The surface that this binder covered was a patch of strands and loops, rich in aromatic side chains, on a bacterial DUF4304 domain-containing protein.

Target sequence: MAKLKDLEKYIGYEFSSGCYTGDDYKSFQTKYINFLKNMCRNNHWQLVNVGKNHYCFSAFIKSAENKCVYISIPDVRYFSNEWYDHILIRTAENETDYRGGFNNYTSLDGLEGAVADLLEDLPF

Starting nanobody: QVQLVESGGGLVQAGGSLRLSCAASGSISNAEAMGWYRQAPGKQRELVAAIIFGVATFYADSVKGRFTLSRDNAKNTVYLQMNSLKPEDTAVYYCNVDLYGEYWGQGTQVTVSS

Folding the sequences together gives this model.
């Protein structure tokens, strides 16, 4: 089970040669995805449309009531602090709504609570 | 939908400078990220410089101190000022914006001769 502390060791970490495709980056990404999957499982949420863009790793989190939140995490290889401290979240109408509502930001350790708040308090 | 058009490339001697421009057809003020990639023949595309969420700027080690990323929100334009150019900087340079999906320009050729 991937835990928050398994990711915290990457704060300030300098990825090795081949950082864009190296083994240490692949390990980080696997741990991150597993962390998100566990977080979603524990809250009866679905993690959907997981993707990697040129700057960010992104996904949608969908509640049992089909409410959606979009998350975007800065690429750890380029943004060594912001991947932890400055995660974008916003409401979305569905799991393909990349436009959504207003941008909000949270740290990784606050992510679960921030997503829960958006899912329960959506003005839509 | 946003269209991105790069300009400012060309042929320059080593040690010279070029300023690349990337003009967007619509507002990019809400973009999650924007930046410049380059690709030389037979090589993988690499990130040269980027800004994310308006808070952090990345530069590849090979260009630090020589290249400067900037933007003009009023003109919906992103710039890459390239100084002290080297033959190794020869590539097609692509503007990229992450705004409700990713958008790419067509690219502009930069050729640096010895």
């Amino acid at each position: 089970m991937a835990k928050l502390k398994d990711l915290e060791k990457y704060i300030g970490y300098e990825f090795s040669s081949g950082c864009y495709t190296g083994d240490d980056y692949k390990s980080f990404q696997t741990k991150y995805i597993n962390f998100l999957k566990n977080m979603c499982r524990n809250n009866h949420w679905q993690l959907v449309n997981v993707g990697k863009n040129h700057y960010c790793f992104s996904a949608f989190i969908k509640s049992a009531e089909n409410k959606c939140v979009y998350i975007s995490i800065p690429d750890v290889r380029y943004f060594s602090n912001e991947w932890y401290d400055h995660i974008l979240i916003r409401t979305a109408e569905n799991e393909t709504d990349y436009r959504g509502g207003f941008n909000n930001y949270t740290s990784l350790d606050g992510l679960e609570g921030a997503v829960a708040d958006l899912l329960e308090d959506l003005p839509f | 939908q946003v269209q991105l058009v790069e300009s400012g490339g060309g042929l320059v001697q080593a040690g010279g400078s070029l300023r690349l421009s990337c003009a967007a057809s619509g507002s990019i003020s809400n973009a999650e990220a924007m930046g410049w990639y380059r690709q030389a023949p037979g090589k993988q595309r690499e990130l040269v410089a980027a800004i994310i969420f308006g808070v952090a700027t990345f530069y590849a080690d090979s260009v630090k101190g020589r290249f400067t990323l900037s933007r003009d929100n009023a003109k919906n334009t992103v710039y890459l000022q390239m100084n002290s150019l080297k033959p190794e900087d020869t590539a097609v340079y692509y503007c990229n914006v992450d705004l409700y999906g990713e958008y790419w320009g067509q690219g502009t050729q930069v050729t640096v001769s010895s």

Every structure and binding effect here was predicted by computation, not measured. Numbering runs sequentially along each chain, without an antibody scheme, and residues are the binder's unless marked as the target's. Each candidate was made from the best so far, the working design, and compared with it.

## Candidate 1: M34I and A56L

Met34 in CDR1 grazed target Tyr55, while Ala56 in CDR2 rested against target Phe79 and Glu82. In prediction, this pair roughly matched the starting design, which stayed. Leu56 also reached target Pro74 and His86, but the extra contact brought no evident benefit.

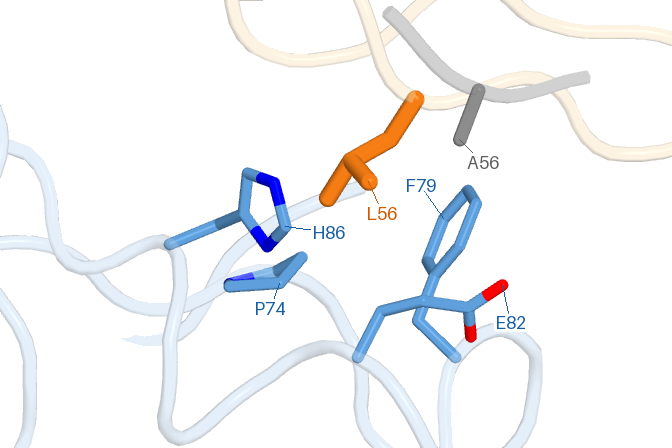
A56L beside target Pro74, Phe79, Glu82 and His86, with the old side chain gray, the new one orange and target residues blue. These views use one predicted model apiece and draw its polar contacts as dashes; some don't hold up in repeat predictions, and the text doesn't count them.

## Candidate 2: G54D and F58Y

In CDR2, Gly54 had no steady partner, and Phe58 lay against target Tyr78 and Phe79. The thing to know is that predicted binding hardly moved, so neither edit stayed. Tyr58 preserved the aromatic packing, and Asp54 found no partner.

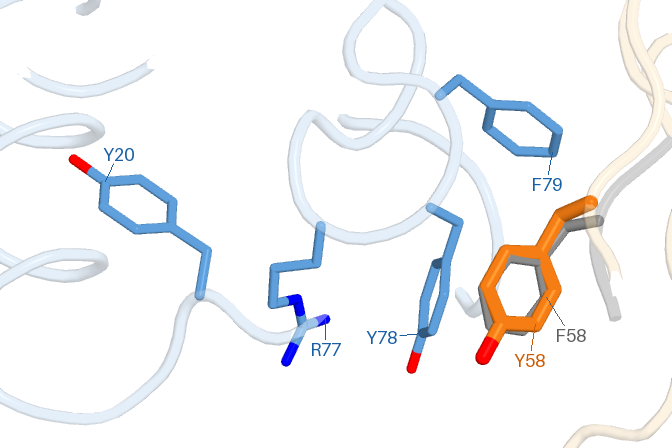
F58Y beside target Tyr78 and Phe79.

## Candidate 3: A33G and G54D

Ala33 in CDR1 touched target Tyr55, while Gly54 was unengaged. Predicted binding went up, and this became the working design. Gly33 only brushed that tyrosine, but Asp98 in CDR3 gained packing and a hydrogen bond to the backbone of target His54. Removing a methyl group may have let the surfaces settle, though neither edit was tested alone.

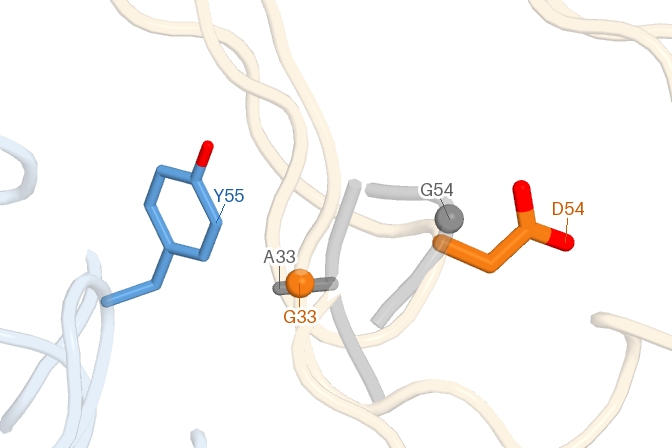
A33G and G54D with target Tyr55.

## Candidate 4: F53P and F58M

Phe53 in CDR2 spanned target Ser72, Pro74, His86, Leu88 and Tyr105; Phe58 met target Tyr78 and Phe79. The computed result was a loss of binding. Met58 kept both partners, but Pro53 merely skimmed target Tyr105, suggesting that the large ring was missed.

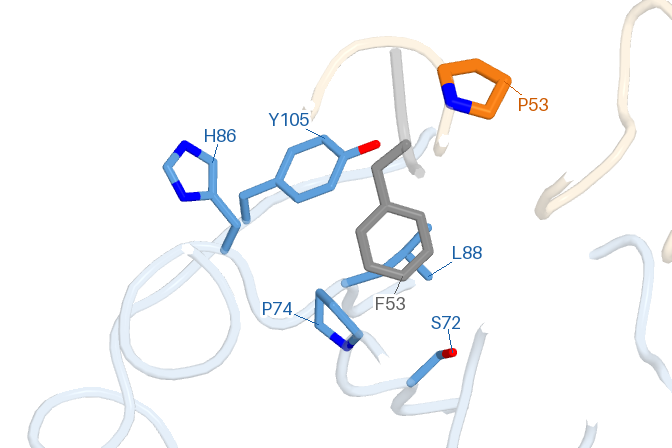
F53P amid target Ser72, Pro74, His86, Leu88 and Tyr105.

## Candidate 5: A56G and Y100F

Ala56 contacted target Phe79 and Glu82, and Tyr100 in CDR3 contacted target Tyr98 and Arg99. The takeaway was that predicted binding deteriorated. Gly56 gave up most of its contact, Phe100 retained only target Tyr98, and Phe53 lost several partners. Either edit could have loosened the fit.

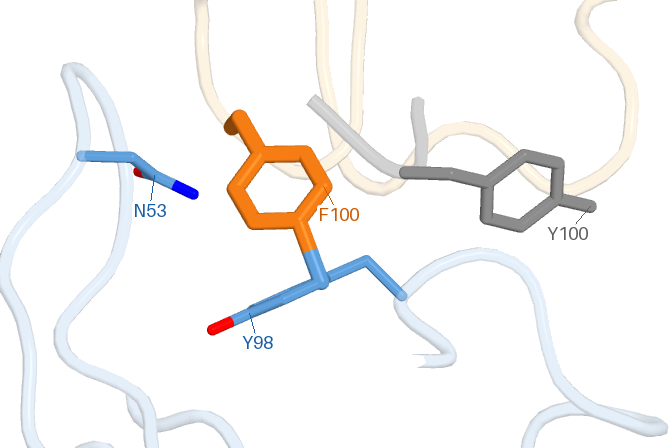
Y100F near target Asn53 and Tyr98, with the old binder laid onto the new pose.

## Candidate 6: M34I and F58Y

Met34 still grazed target Tyr55, and Phe58 still met target Tyr78 and Phe79. Following these edits, the nanobody was predicted to bind more strongly, and both were carried forward. Their partners were unchanged, while Asn96 regained a backbone hydrogen bond to target Tyr55. Each edit had appeared in a neutral pair, so the benefit may have depended on combining them or on the edits already kept.

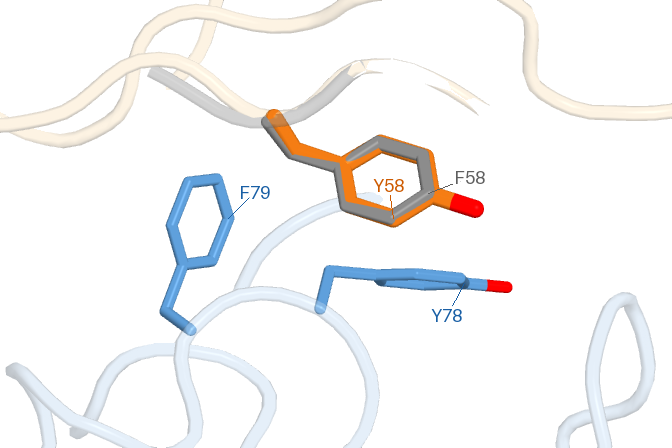
F58Y against target Tyr78 and Phe79.

## Candidate 7: E32Y and Y100F

Glu32 in CDR1 formed a salt bridge with target Arg90 and hydrogen bonds with target Tyr70 and Ser72; Tyr100 touched target Arg99. This pair greatly underperformed the working design in prediction. Tyr32 hydrogen-bonded to target Arg90 and the backbone of target Tyr98, and Phe100 met target Tyr98 and Arg99. These contacts probably could not replace the charge pairing.

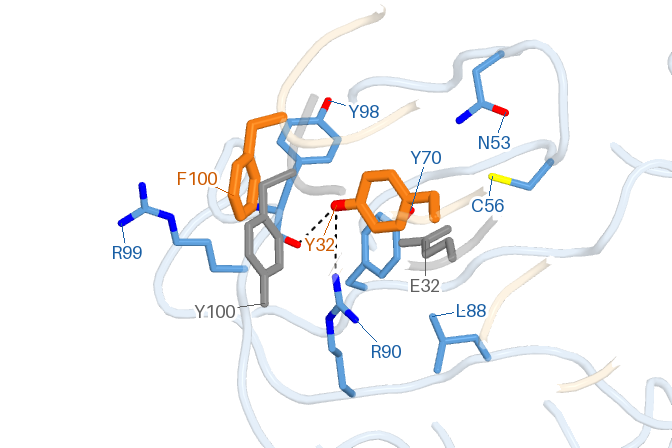
E32Y and Y100F near target Tyr70, Arg90, Tyr98 and Arg99.

## Candidate 8: F53S and D98Q

Phe53 covered the patch around target Pro74 and Leu88, while Asp98 hydrogen-bonded to the backbone of target His54 and Tyr55. These edits sharply weakened the modelled interaction. Ser53 reached only target Tyr105, and Gln98 lost the backbone bonds. Both losses plausibly contributed.

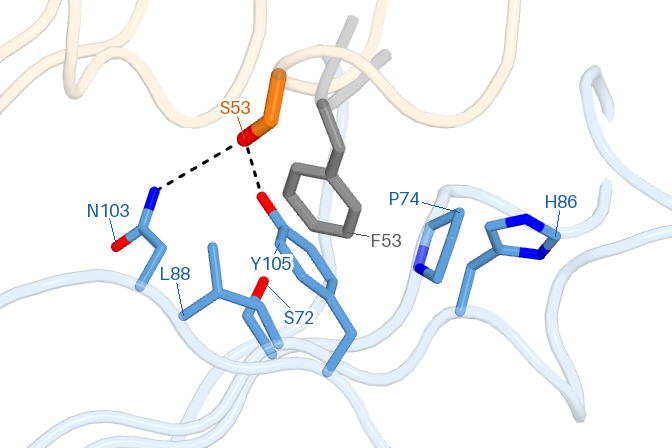
F53S amid target Pro74, His86, Leu88 and Tyr105.

## Candidate 9: G35Q and N96S

Gly35 in CDR1 and Asn96 in CDR3 both hydrogen-bonded to target Tyr55, the glycine through its backbone. Predicted binding fell steeply. No reliable arrangement of the complex emerged, so crowding of that tyrosine by glutamine remained a guess.

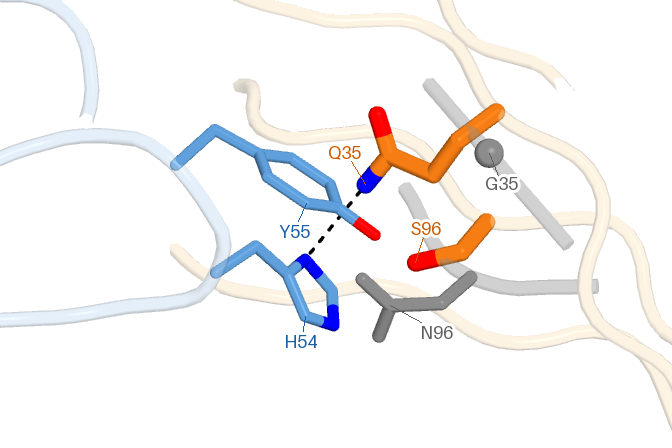
G35Q and N96S with target His54 and Tyr55.

## Candidate 10: V55G and E102S

Val55 in CDR2 leaned on target His86, while Glu102 in CDR3 touched and hydrogen-bonded to target His54. The result was a predicted gain in binding, and both edits joined the working design. Ser102 kept the hydrogen bond. Gly55 made no steady contact, but neighbouring Asp54 now hydrogen-bonded to target His86, perhaps because glycine let the loop adjust. Neither edit's share was isolated.

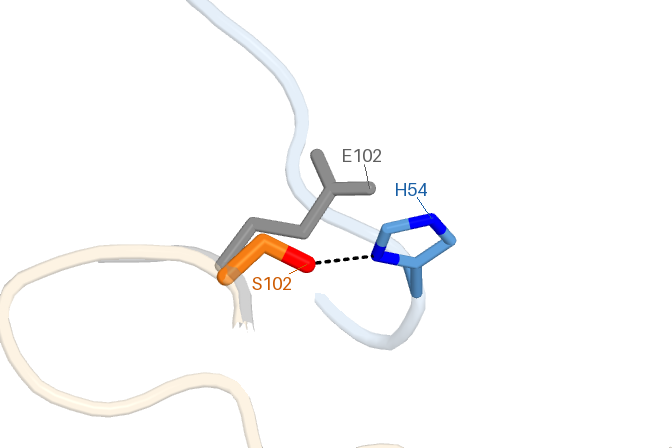
E102S beside target His54.

## Candidate 11: I52M and F53R

Ile52 in CDR2 nestled among target Tyr55, Pro74 and Phe79, beside the largely nonpolar patch under Phe53. Here, predicted binding deteriorated badly. Met52 lost target Tyr55, and Arg53 left the patch to touch target Asn103. It also approached target Arg90, where like charges probably repelled.

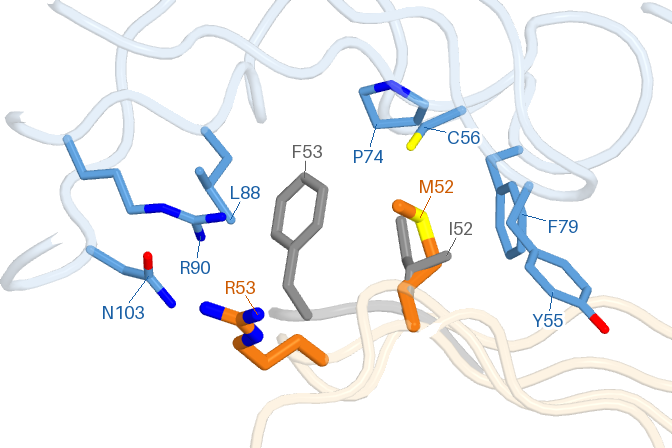
I52M and F53R near target Tyr55, Pro74, Phe79, Arg90 and Asn103.

## Candidate 12: F53M and Y58T

Phe53 touched target Cys56, Pro74, His86, Leu88 and Tyr105; Tyr58 met target Tyr78 and Phe79. After these edits, the nanobody was expected to bind more weakly. Thr58 kept its partners and added a hydrogen bond to the backbone of target Tyr78, but Met53 held only target Leu88. A flexible chain apparently covered less than a ring.

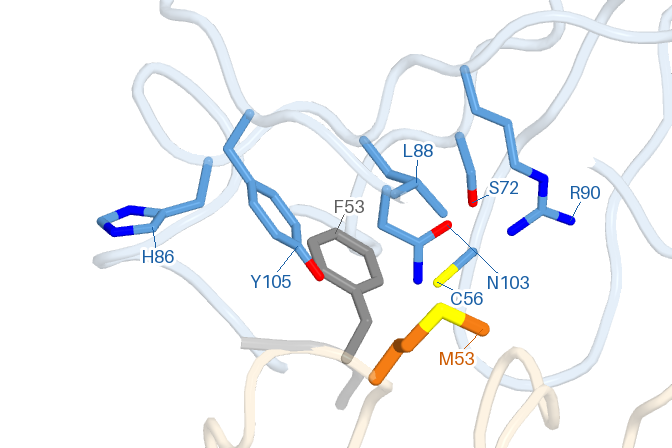
F53M amid target Cys56, His86, Leu88 and Tyr105.

## Candidate 13: G33H and T57S

Gly33 brushed target Tyr55, and Thr57 in CDR2 brushed target Phe79. In prediction, this candidate fell far short of the working design. It could not be placed confidently on the target, leaving no contacts to explain why; histidine may have been too bulky.

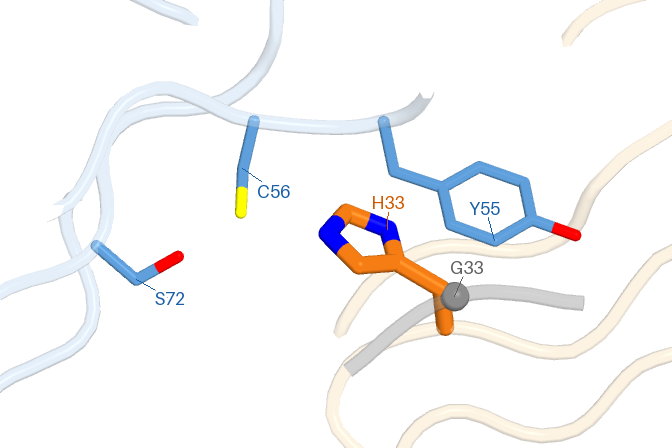
G33H with target Tyr55, Cys56 and Ser72.

## Candidate 14: F53L and Y58R

Phe53 filled its patch around target Leu88, and Tyr58 lay along target Tyr78 and Phe79. The point here is that the computed interaction became much weaker. Arg58 retained both partners, whereas Leu53 scarcely reached target Leu88, Asn103 and Tyr105. Hydrophobicity alone seemed insufficient at position 53, although the new charge at 58 may also have hurt.

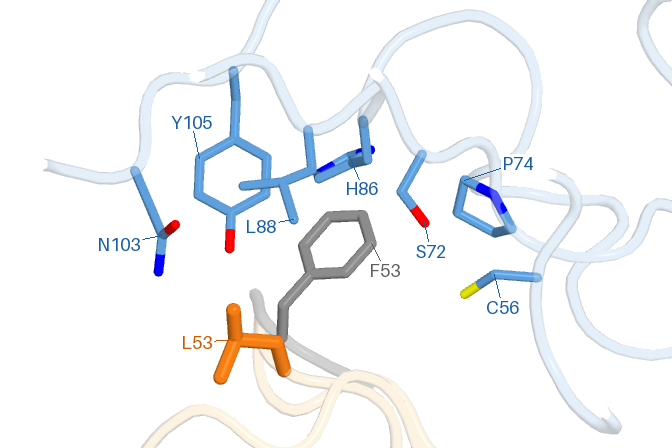
F53L amid target Pro74, Leu88, Asn103 and Tyr105.

## Candidate 15: G33W and D98H

Gly33 hardly met target Tyr55, while Asp98 lay against target Asn53, His54 and Tyr55, hydrogen-bonding to the histidine. Predicted binding went far down. Trp33 contacted target Tyr55 and Phe79, but His98 made no hydrogen bonds, and Gly35 lost its bond to target Tyr55. The added bulk may have unseated that tyrosine.

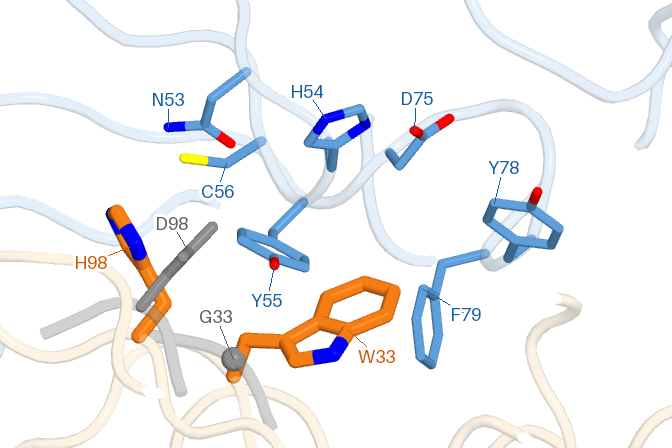
G33W and D98H near target Asn53, His54, Tyr55 and Phe79.

## Candidate 16: I52R and D98E

Ile52 touched target Tyr55, Pro74 and Phe79, and Asp98 bonded to both side chain and backbone of target His54. The outcome was a large loss in computed binding. Arg52 lost target Tyr55, Glu98 lost the backbone bond, and Phe53 shed several contacts. A charge in nonpolar surroundings, an overlong acid, or both could have been responsible.

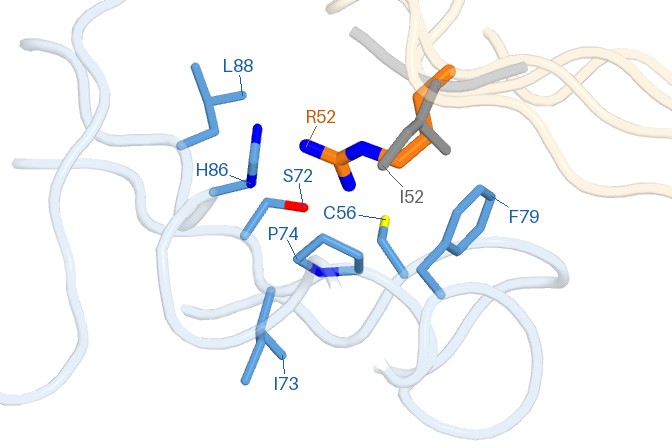
I52R near target Cys56, Pro74, Phe79 and His86.

## Candidate 17: G35A and T57W

The backbone of Gly35 hydrogen-bonded to target Tyr55, and Thr57 skimmed target Phe79. The takeaway was a severe decline in predicted binding. Ala35 touched the tyrosine without that bond, while Trp57 remained peripheral. Even a methyl group may have been too much at 35, though the tryptophan could not be excluded.

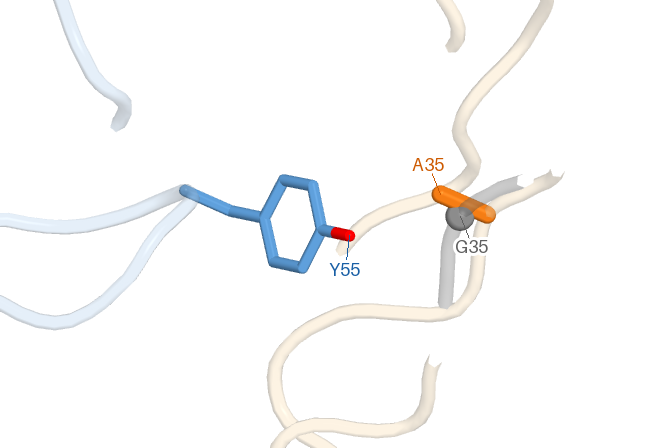
G35A beside target Tyr55.

## Candidate 18: I52K and Y58I

Ile52 sat among target Tyr55, Pro74 and Phe79, with Tyr58 against target Tyr78 and Phe79. Following these edits, the nanobody was predicted to bind far more weakly. No dependable pose emerged, so the cost of burying lysine was only a possible explanation.

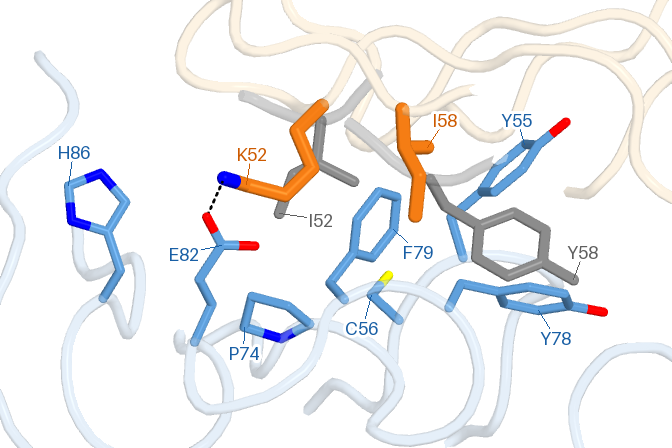
I52K and Y58I with target Tyr55, Pro74, Tyr78 and Phe79.

## What the predictions favored

Candidate 10 was the best overall, carrying A33G, M34I, G54D, V55G, F58Y and E102S. Its interface was confidently modelled, and its predicted binding was far better than the starting design's.

Final sequence: QVQLVESGGGLVQAGGSLRLSCAASGSISNAEGIGWYRQAPGKQRELVAAIIFDGATYYADSVKGRFTLSRDNAKNTVYLQMNSLKPEDTAVYYCNVDLYGSYWGQGTQVTVSS

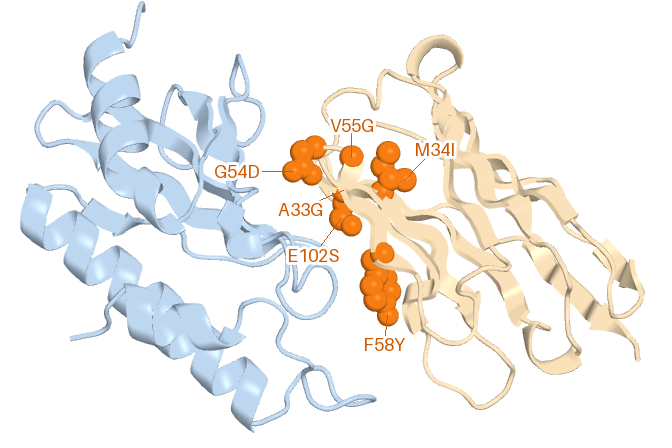
The final complex, with the target pale blue, the binder pale orange and side chains that differ from the start as orange spheres.

Because edits came in pairs, preferences at single positions remained inferences. The predictions favored room around target Tyr55, with glycines at 33 and 35 and a hydrogen bond from Asn96. They favored nonpolar Ile52, the broad ring of Phe53 over target Pro74 and Leu88, and Ala56 and aromatic Tyr58 against target Phe79. Around that packing, they favored Glu32 paired with target Arg90, Asp54 with target His86, and the short polar side chains of Asp98 and Ser102 with target His54.

They disfavored candidates that added bulk at 33 or 35, put positive charge at 52 or 53, or replaced Glu32, Phe53 or Asp98.